# Nanobody substitutions against a macrophage migration inhibitory factor homolog

The target is a macrophage migration inhibitory factor homolog from Pentapetalae.

Target sequence: MPCLYISTNINLDGVNIDPIFSQATTAVSTIIGKPEKFVMVILKGSVPISFEGNKEPAAYAEIVSMGGINSEVKRKLINTLGTILQSNLSIPRTRFFLKVFDTTVFRTKSKM

Starting nanobody, numbered sequentially along the chain: QVQLVESGGGLVQPGGSLRLSCAASGSISNVHKIGWYRQAPGEQRESVASMIDGEIIWYADSVKGRFTISRDNAKNTVALQMNSLKPEDTAVYYCHALIERGGRSRNYWGQGTQVTVSS

The two are predicted to dock like this:
Amino acid sequence: MPCLYISTNINLDGVNIDPIFSQATTAVSTIIGKPEKFVMVILKGSVPISFEGNKEPAAYAEIVSMGGINSEVKRKLINTLGTILQSNLSIPRTRFFLKVFDTTVFRTKSKM
Amino acid sequence: QVQLVESGGGLVQPGGSLRLSCAASGSISNVHKIGWYRQAPGEQRESVASMIDGEIIWYADSVKGRFTISRDNAKNTVALQMNSLKPEDTAVYYCHALIERGGRSRNYWGQGTQVTVSS
């Protein structure tokens, strides 16, 4: 189950965030190769962020996924999520950071 | 300088179809996102369909299964095929692109084309 957590200093009050959730869900699903119904997206606005000694628009995101991660996937994730944030929130791509965690474990799981 | 020009809007009955086209002039070799927005009177402009980084095709939930976005790179155009149109699809439709030039990304908008779905 992929989980995308986004923190930004943008104030989201009055912003239509539904397109961000929908676009991010589709992007994560397509790029990682997991069904959309298993993608969680968390978006937190008004988080104080400092970068380059200033508080201009910025974002930090983390993706946690059990499998589906390689270098090409990481490259696509940062490009596409950067595009989504820039087009929806006007956050420059150079002020967006992404950390990707692959939590694949080698053990037998109980049937869900 | 990039210019976007929409065409194909008009009046159509509920259940009908329209095809919008967006012609781009100028260099668009580094397009991050291209697609369609719409705005009804008194409402905020909303994203309808987008091609993101050449790999992701996204649709708003309200139009999934009815609208199809496509791109003709040879003609430098993006189209929106709108089927099974409903009165709530009535809006001005705008072509939009996010294009990187000289290390900077910029938004480009067309003038808009009116789509009216009414009996």
């Amino acid at each position: 189950m992929p989980c995308l957590y986004i923190s930004t200093n943008i104030n989201l009050d009055g912003v239509n965030i539904d397109p961000i959730f929908s676009q991010a869900t589709t992007a994560v699903s397509t790029i990682i190769g997991k069904p959309e119904k298993f993608v969680m997206v968390i978006l937190k606005g008004s988080v104080p962020i400092s970068f380059e000694g200033n508080k201009e628009p910025a974002a930090y995101a983390e993706i946690v996924s059990m499998g589906g991660i390689n270098s090409e996937v990481k490259r696509k994730l940062i490009n596409t999520l950067g595009t989504i944030l820039q087009s929806n929130l006007s956050i420059p791509r150079t002020r967006f950071f992404l950390k990707v965690f692959d939590t694949t474990v080698f053990r037998t799981k109980s049937k869900m | 300088q990039v210019q976007l020009v929409e065409s194909g809007g008009g009046l159509v009955q509920p259940g009908g179809s329209l095809r919008l086209s967006c012609a781009a002039s100028g260099s668009i070799s580094n397009v991050h996102k291209i697609g369609w927005y719409r705005q009804a009177p008194g409402e905020q402009r909303e994203s309808v369909a987008s091609m993101i980084d050449g790999e992701i095709i996204w649709y708003a939930d309200s139009v999934k299964g009815r609208f199809t976005i496509s791109r003709d790179n040879a003609k430098n155009t993006v189209a929106l095929q709108m089927n099974s149109l409903k009165p709530e699809d009535t809006a001005v439709y705008y072509c939009h692109a996010l294009i990187e030039r000289g290390g900077r990304s910029r938004n480009y908008w067309g003038q808009g084309t009116q789509v009216t779905v009414s009996s």

All structures here are computed, and every ranking reflects a predicted interface rather than a measured affinity.

## Round 1: H32Y and W58Y

With H32Y in CDR1 and W58Y in CDR2, the design ranks about the same as the starting nanobody, which remains the parent. Binder Y58 does what the tryptophan does, hydrogen bonding to target S22 and lying against S22 and Q23. Binder Y32 keeps the histidine's contact with target R93 but loses T83. Elsewhere, binder K33 gains a hydrogen bond to target Q23, and binder Q44 and R45 reach target N16, with no net benefit. An aromatic ring that can hydrogen bond seems adequate at 58, though the pairing could hide offsetting effects.

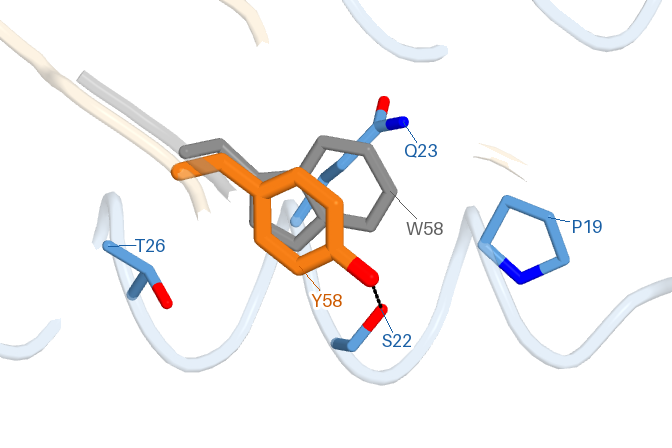
Binder W58Y beside target P19, S22, Q23 and T26, with the old side chain in gray, the new one in orange and target residues in blue. Each close-up shows one of several predicted models, with close polar atoms joined by dashes; a bond that most other predictions lack is treated as absent in the text.

## Round 2: D53G

The CDR2 substitution D53G ranks better and becomes the parent. Binder D53 hydrogen bonds to target T80 and T83, including the T80 backbone, whereas glycine only grazes T80. Giving up those bonds may pay because a carboxylate is costly to strip of water against an uncharged helix surface. Glycine may also let the loop settle more comfortably.

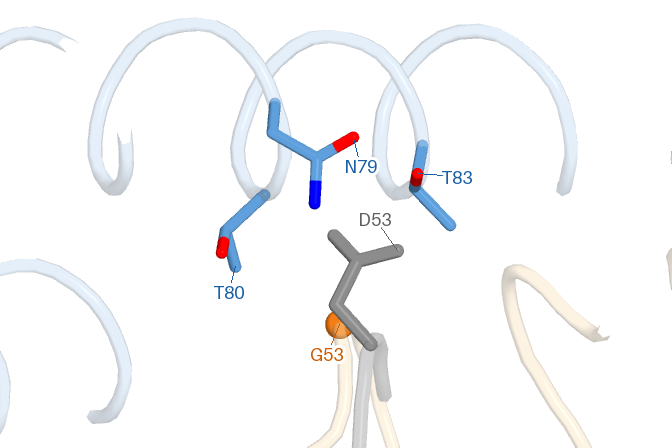
Binder D53G with target N79, T80 and T83.

## Round 3: I52R and L98I

Combining I52R in CDR2 with L98I in CDR3 ranks far worse, and neither is kept. In the parent, binder I52 rests against target Q23, T83 and I84, and binder L98 against target Q86. The variant cannot be placed reliably on the target, so it has no new contacts to interpret. Arginine would bring a long, charged chain into a partly nonpolar site, and isoleucine moves the leucine's branch toward the backbone. Either could be responsible.

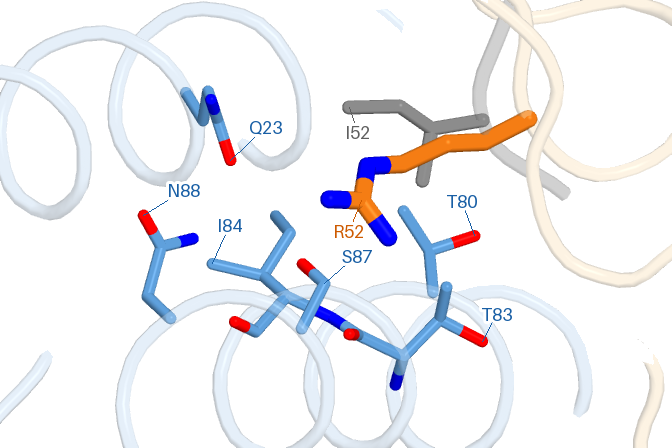
Binder I52R, laid onto the parent's pose, among target Q23, T80, T83, I84, S87 and N88.

## Round 4: L98T

On its own, L98T ranks far worse than the parent and is dropped. Binder L98 lies against target Q86, while the shorter, more polar threonine only skims Q86 and S87. Binder S105 also loses its hydrogen bond to Q86, and a new contact between binder K33 and target T83 does not compensate. The leucine's reach probably helps seat CDR3 against this helix.

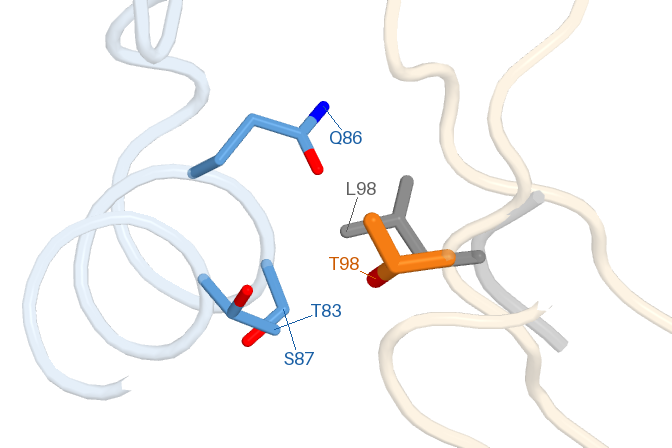
Binder L98T near target T83, Q86 and S87.

## Round 5: L98A

L98A ranks far worse, leaving the parent unchanged. Binder A98 retains only a trace of the leucine's contact with target Q86. A salt bridge appears between binder E100 and target R93 without rescuing the design. Since alanine is nonpolar and still fares poorly, lost volume is a likelier common explanation for rounds 4 and 5 than the threonine's hydroxyl.

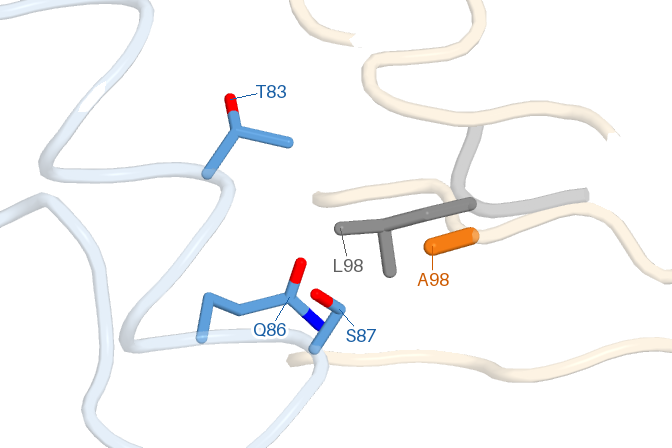
Binder L98A near target T83, Q86 and S87.

## Round 6: K33A

K33A in CDR1 ranks better, and the new parent carries it along with D53G. Binder K33 lies against target S87 and hydrogen bonds to it, while alanine makes only faint contact with T83 and S87. Binder S105 loses a hydrogen bond to target Q86 as well.

The gains are in CDR2, where binder E55 meets target I31, binder I56 meets target T26 and binder W58 meets target P19. Removing a long, charged side chain plausibly lets the nanobody sit more closely, which would outweigh the lost polar contacts.

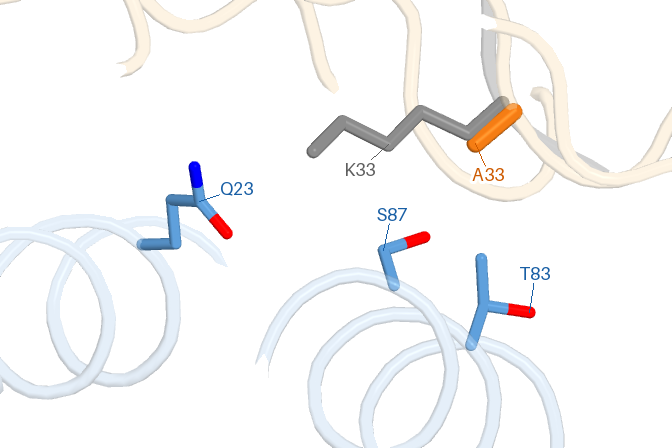
Binder K33A with target Q23, T83 and S87.

## Round 7: G53M

The design with G53M ranks far worse, so glycine stays. Binder G53 hardly reaches target N79 and T80, whereas methionine presses against both and against T83. Meanwhile binder E55 loses target I31, and binder N107 loses its hydrogen bond to the backbone of target Q86. The added bulk appears to shift the whole nanobody. With both aspartate and methionine ranking below glycine, this position probably needs clearance or backbone freedom.

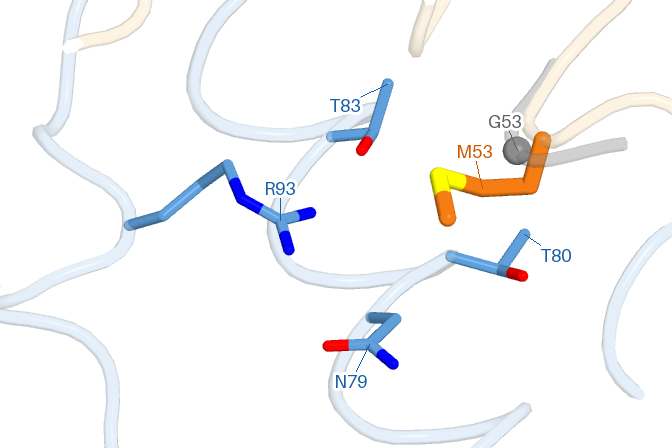
Binder G53M with target N79, T80, T83 and R93.

## Round 8: S105N

S105N in CDR3 ranks far worse and is not carried forward. In the current parent, binder S105 hydrogen bonds to target Q86 through its backbone. Asparagine keeps that bond and adds side-chain contact with Q86, but binder N107 loses its bond to the Q86 backbone. The larger residue may disturb how the loop meets Q86, although so small a change in contacts only partly explains so large a drop.

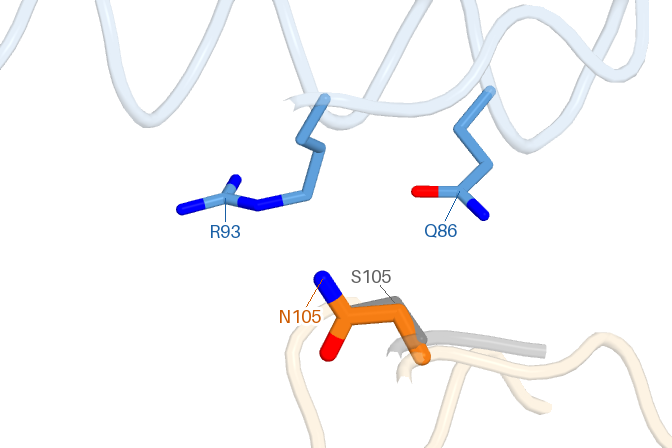
Binder S105N beside target Q86 and R93.

## Round 9: I52N

I52N ranks far worse than the parent, which keeps its isoleucine. Binder I52 sits against target Q23, T83 and I84, but with asparagine there the prediction finds no dependable binding arrangement. The two side chains are similar in size, which points to polarity as the problem. An amide would be poorly satisfied against target I84 and the methyl group of T83.

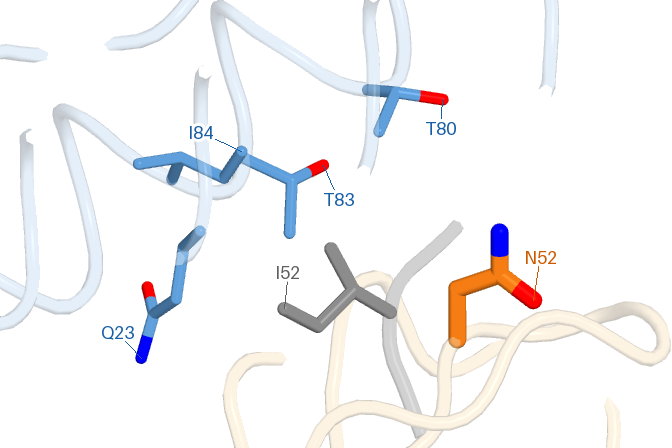
Binder I52N, laid onto the parent's pose, among target Q23, T80, T83 and I84.

## Round 10: L98F and N107Q

Together, the CDR3 substitutions L98F and N107Q rank far worse, and both are discarded. Binder F98 keeps the leucine's contacts with target T83 and Q86 and extends to R93. Binder Q107, however, only brushes Q86 and lacks the asparagine's hydrogen bond to its backbone. The bond from the binder S105 backbone to Q86 also disappears. Loss of this anchoring may explain the result, but the round cannot separate the effect of the larger ring from that of the longer amide.

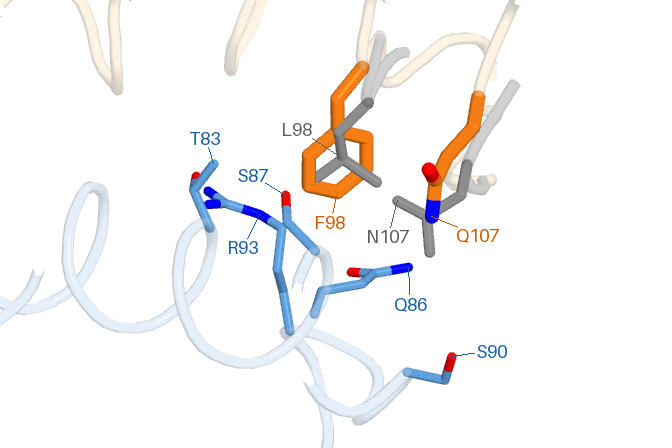
Binder L98F and N107Q with target T83, Q86, S87, S90 and R93.

## Round 11: I52V

The conservative substitution I52V ranks far worse and is set aside. Binder V52 touches target T80 and T83 but no longer reaches Q23 or I84 as isoleucine does. Binder E55 also loses close contact with target I31 and K76. Nonpolar character alone seems insufficient at 52, where the side chain probably has to be long enough to span the gap between the target's helices.

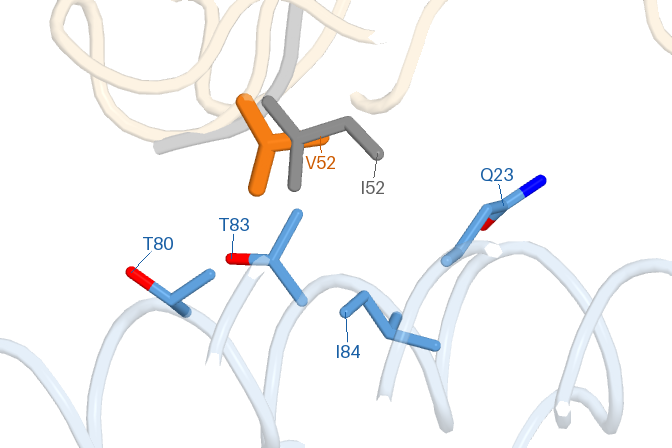
Binder I52V among target Q23, T80, T83 and I84.

## Round 12: I52Q and L98N

Pairing I52Q with L98N ranks far worse, and the parent stands. In the parent, binder I52 contacts target Q23, T83 and I84, and binder L98 contacts target T83 and Q86. With amides at both positions, the placement on the target is too uncertain to interpret. This fits a need for nonpolar bulk at both sites without showing which substitution costs more.

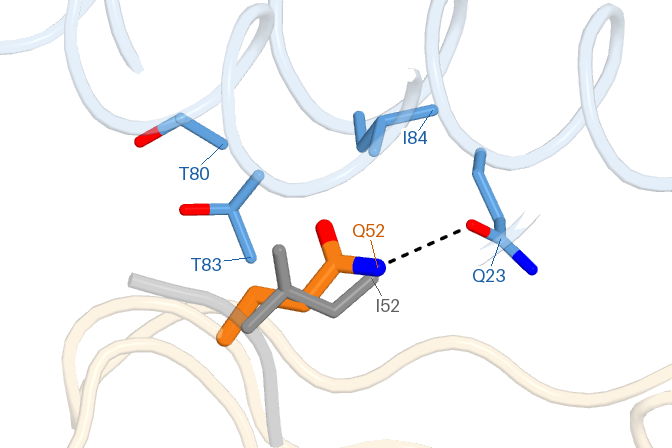
Binder I52Q with target Q23, T80, T83 and I84.

## Round 13: A33E

With A33E the design ranks far worse, so alanine is retained. Binder A33 lightly touches target T83 and S87, while glutamate makes fuller contact with T83 and forms no salt bridge. The contacts alone do not explain the drop. Because lysine also ranks below alanine, the position may be unsuited to a long, charged side chain of either sign.

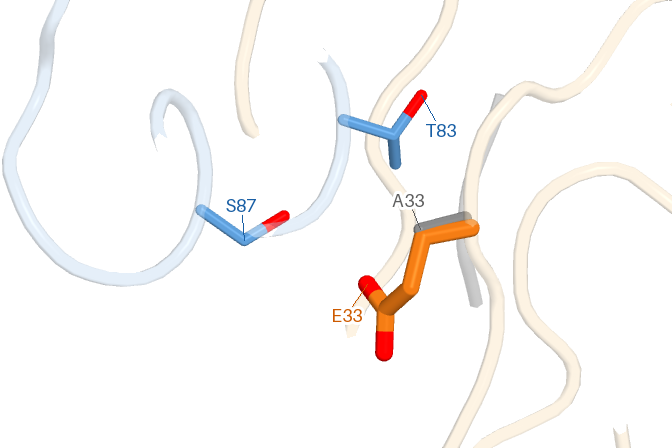
Binder A33E beside target T83 and S87.

## Round 14: A33G

A33G ranks about the same as the parent and does not replace it. Binder G33 keeps a faint contact with target T83 and loses the alanine's equally faint one with S87. Binder E55 and I56 lose their contacts with target I31 and T26, respectively, at no evident cost. Those contacts may therefore matter less to the gain in round 6 than simply having a small, uncharged residue at 33.

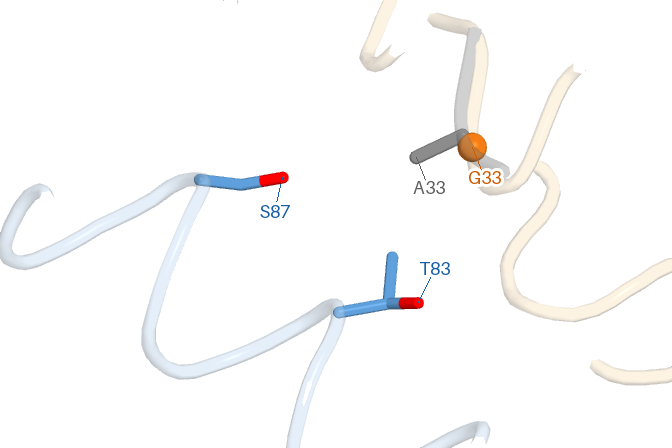
Binder A33G beside target T83 and S87.

## Round 15: I52F and I56V

The CDR2 pair I52F and I56V ranks better, and both pass into the new parent. Binder F52 meets target Q23, T83 and I84, as the isoleucine does, but with a broader nonpolar surface. Binder V56 keeps the contacts of I56 with target T26, A27 and T30 and adds I31. Binder E55 loses target I31, and binder W58 loses target P19.

The ring may fill its site more completely while the smaller valine lets the loop nestle against the helix. Neither substitution is tested alone, so the credit belongs to the pair.

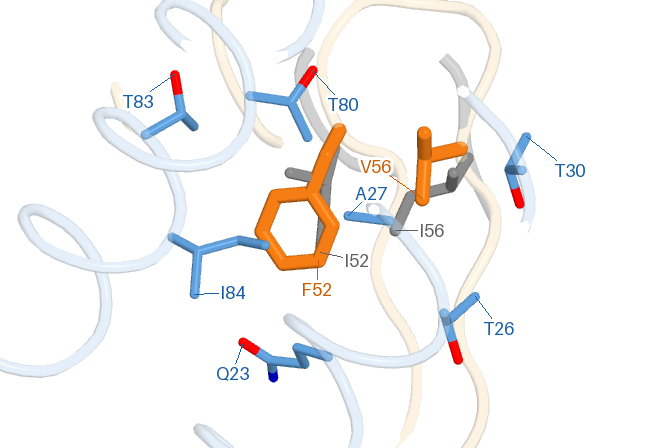
Binder I52F and I56V with target Q23, T26, A27, T30, T80, T83 and I84.

## Round 16: H32F

H32F in CDR1 ranks about the same, and the parent keeps its histidine. Binder F32 lies against target T83 and R93, just as H32 does. A flat ring seems to be enough here, with little contribution from the histidine's nitrogens, in line with the unchanged ranking of the Y32 pair in round 1.

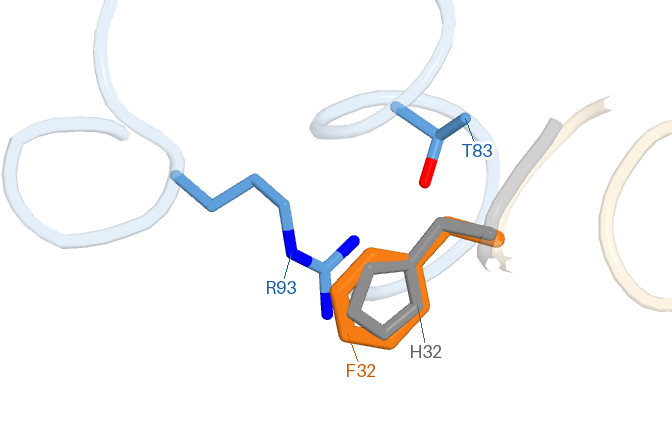
Binder H32F beside target T83 and R93.

## The final design

The best design is the one from round 15, carrying K33A, I52F, D53G and I56V. It ranks far better than the starting nanobody, and its interface is predicted with confidence.

Final sequence: QVQLVESGGGLVQPGGSLRLSCAASGSISNVHAIGWYRQAPGEQRESVASMFGGEVIWYADSVKGRFTISRDNAKNTVALQMNSLKPEDTAVYYCHALIERGGRSRNYWGQGTQVTVSS

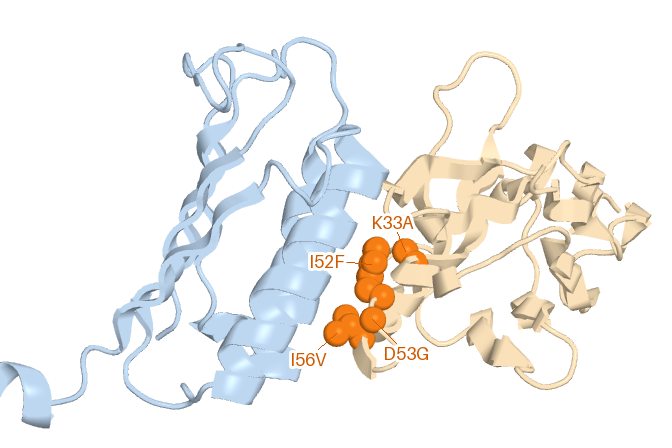
The whole final complex, with the target in pale blue, the binder in pale orange and the side chains that differ from the start as orange spheres.

## What this target wants from a binder

The predictions favor a large nonpolar side chain at binder position 52, against target Q23, T83 and I84. Isoleucine serves, and phenylalanine ranks better when paired with V56, which covers target T26, A27, T30 and I31. Valine and asparagine at 52 are strongly disfavored, as are the tested pairs containing arginine or glutamine there.

In CDR3, they favor keeping binder L98 against target T83 and Q86, with binder S105 and N107 hydrogen bonding to Q86. Shrinking 98 or enlarging 105 to asparagine is best avoided. Binder positions 33 and 53 do best when small and uncharged, with alanine or glycine at 33 and glycine at 53. Larger side chains there rank worse even when they add contacts or hydrogen bonds.

Binder position 32 accepts different aromatic rings beside target R93, and 58 appears to accept tryptophan or tyrosine hydrogen bonding to target S22. The final model also has a salt bridge from binder E55 to target K76, a hydrogen bond from binder framework S47 to target Q23, and contact between binder H96 and target S87. None of these binder positions is varied, so their individual importance is unknown.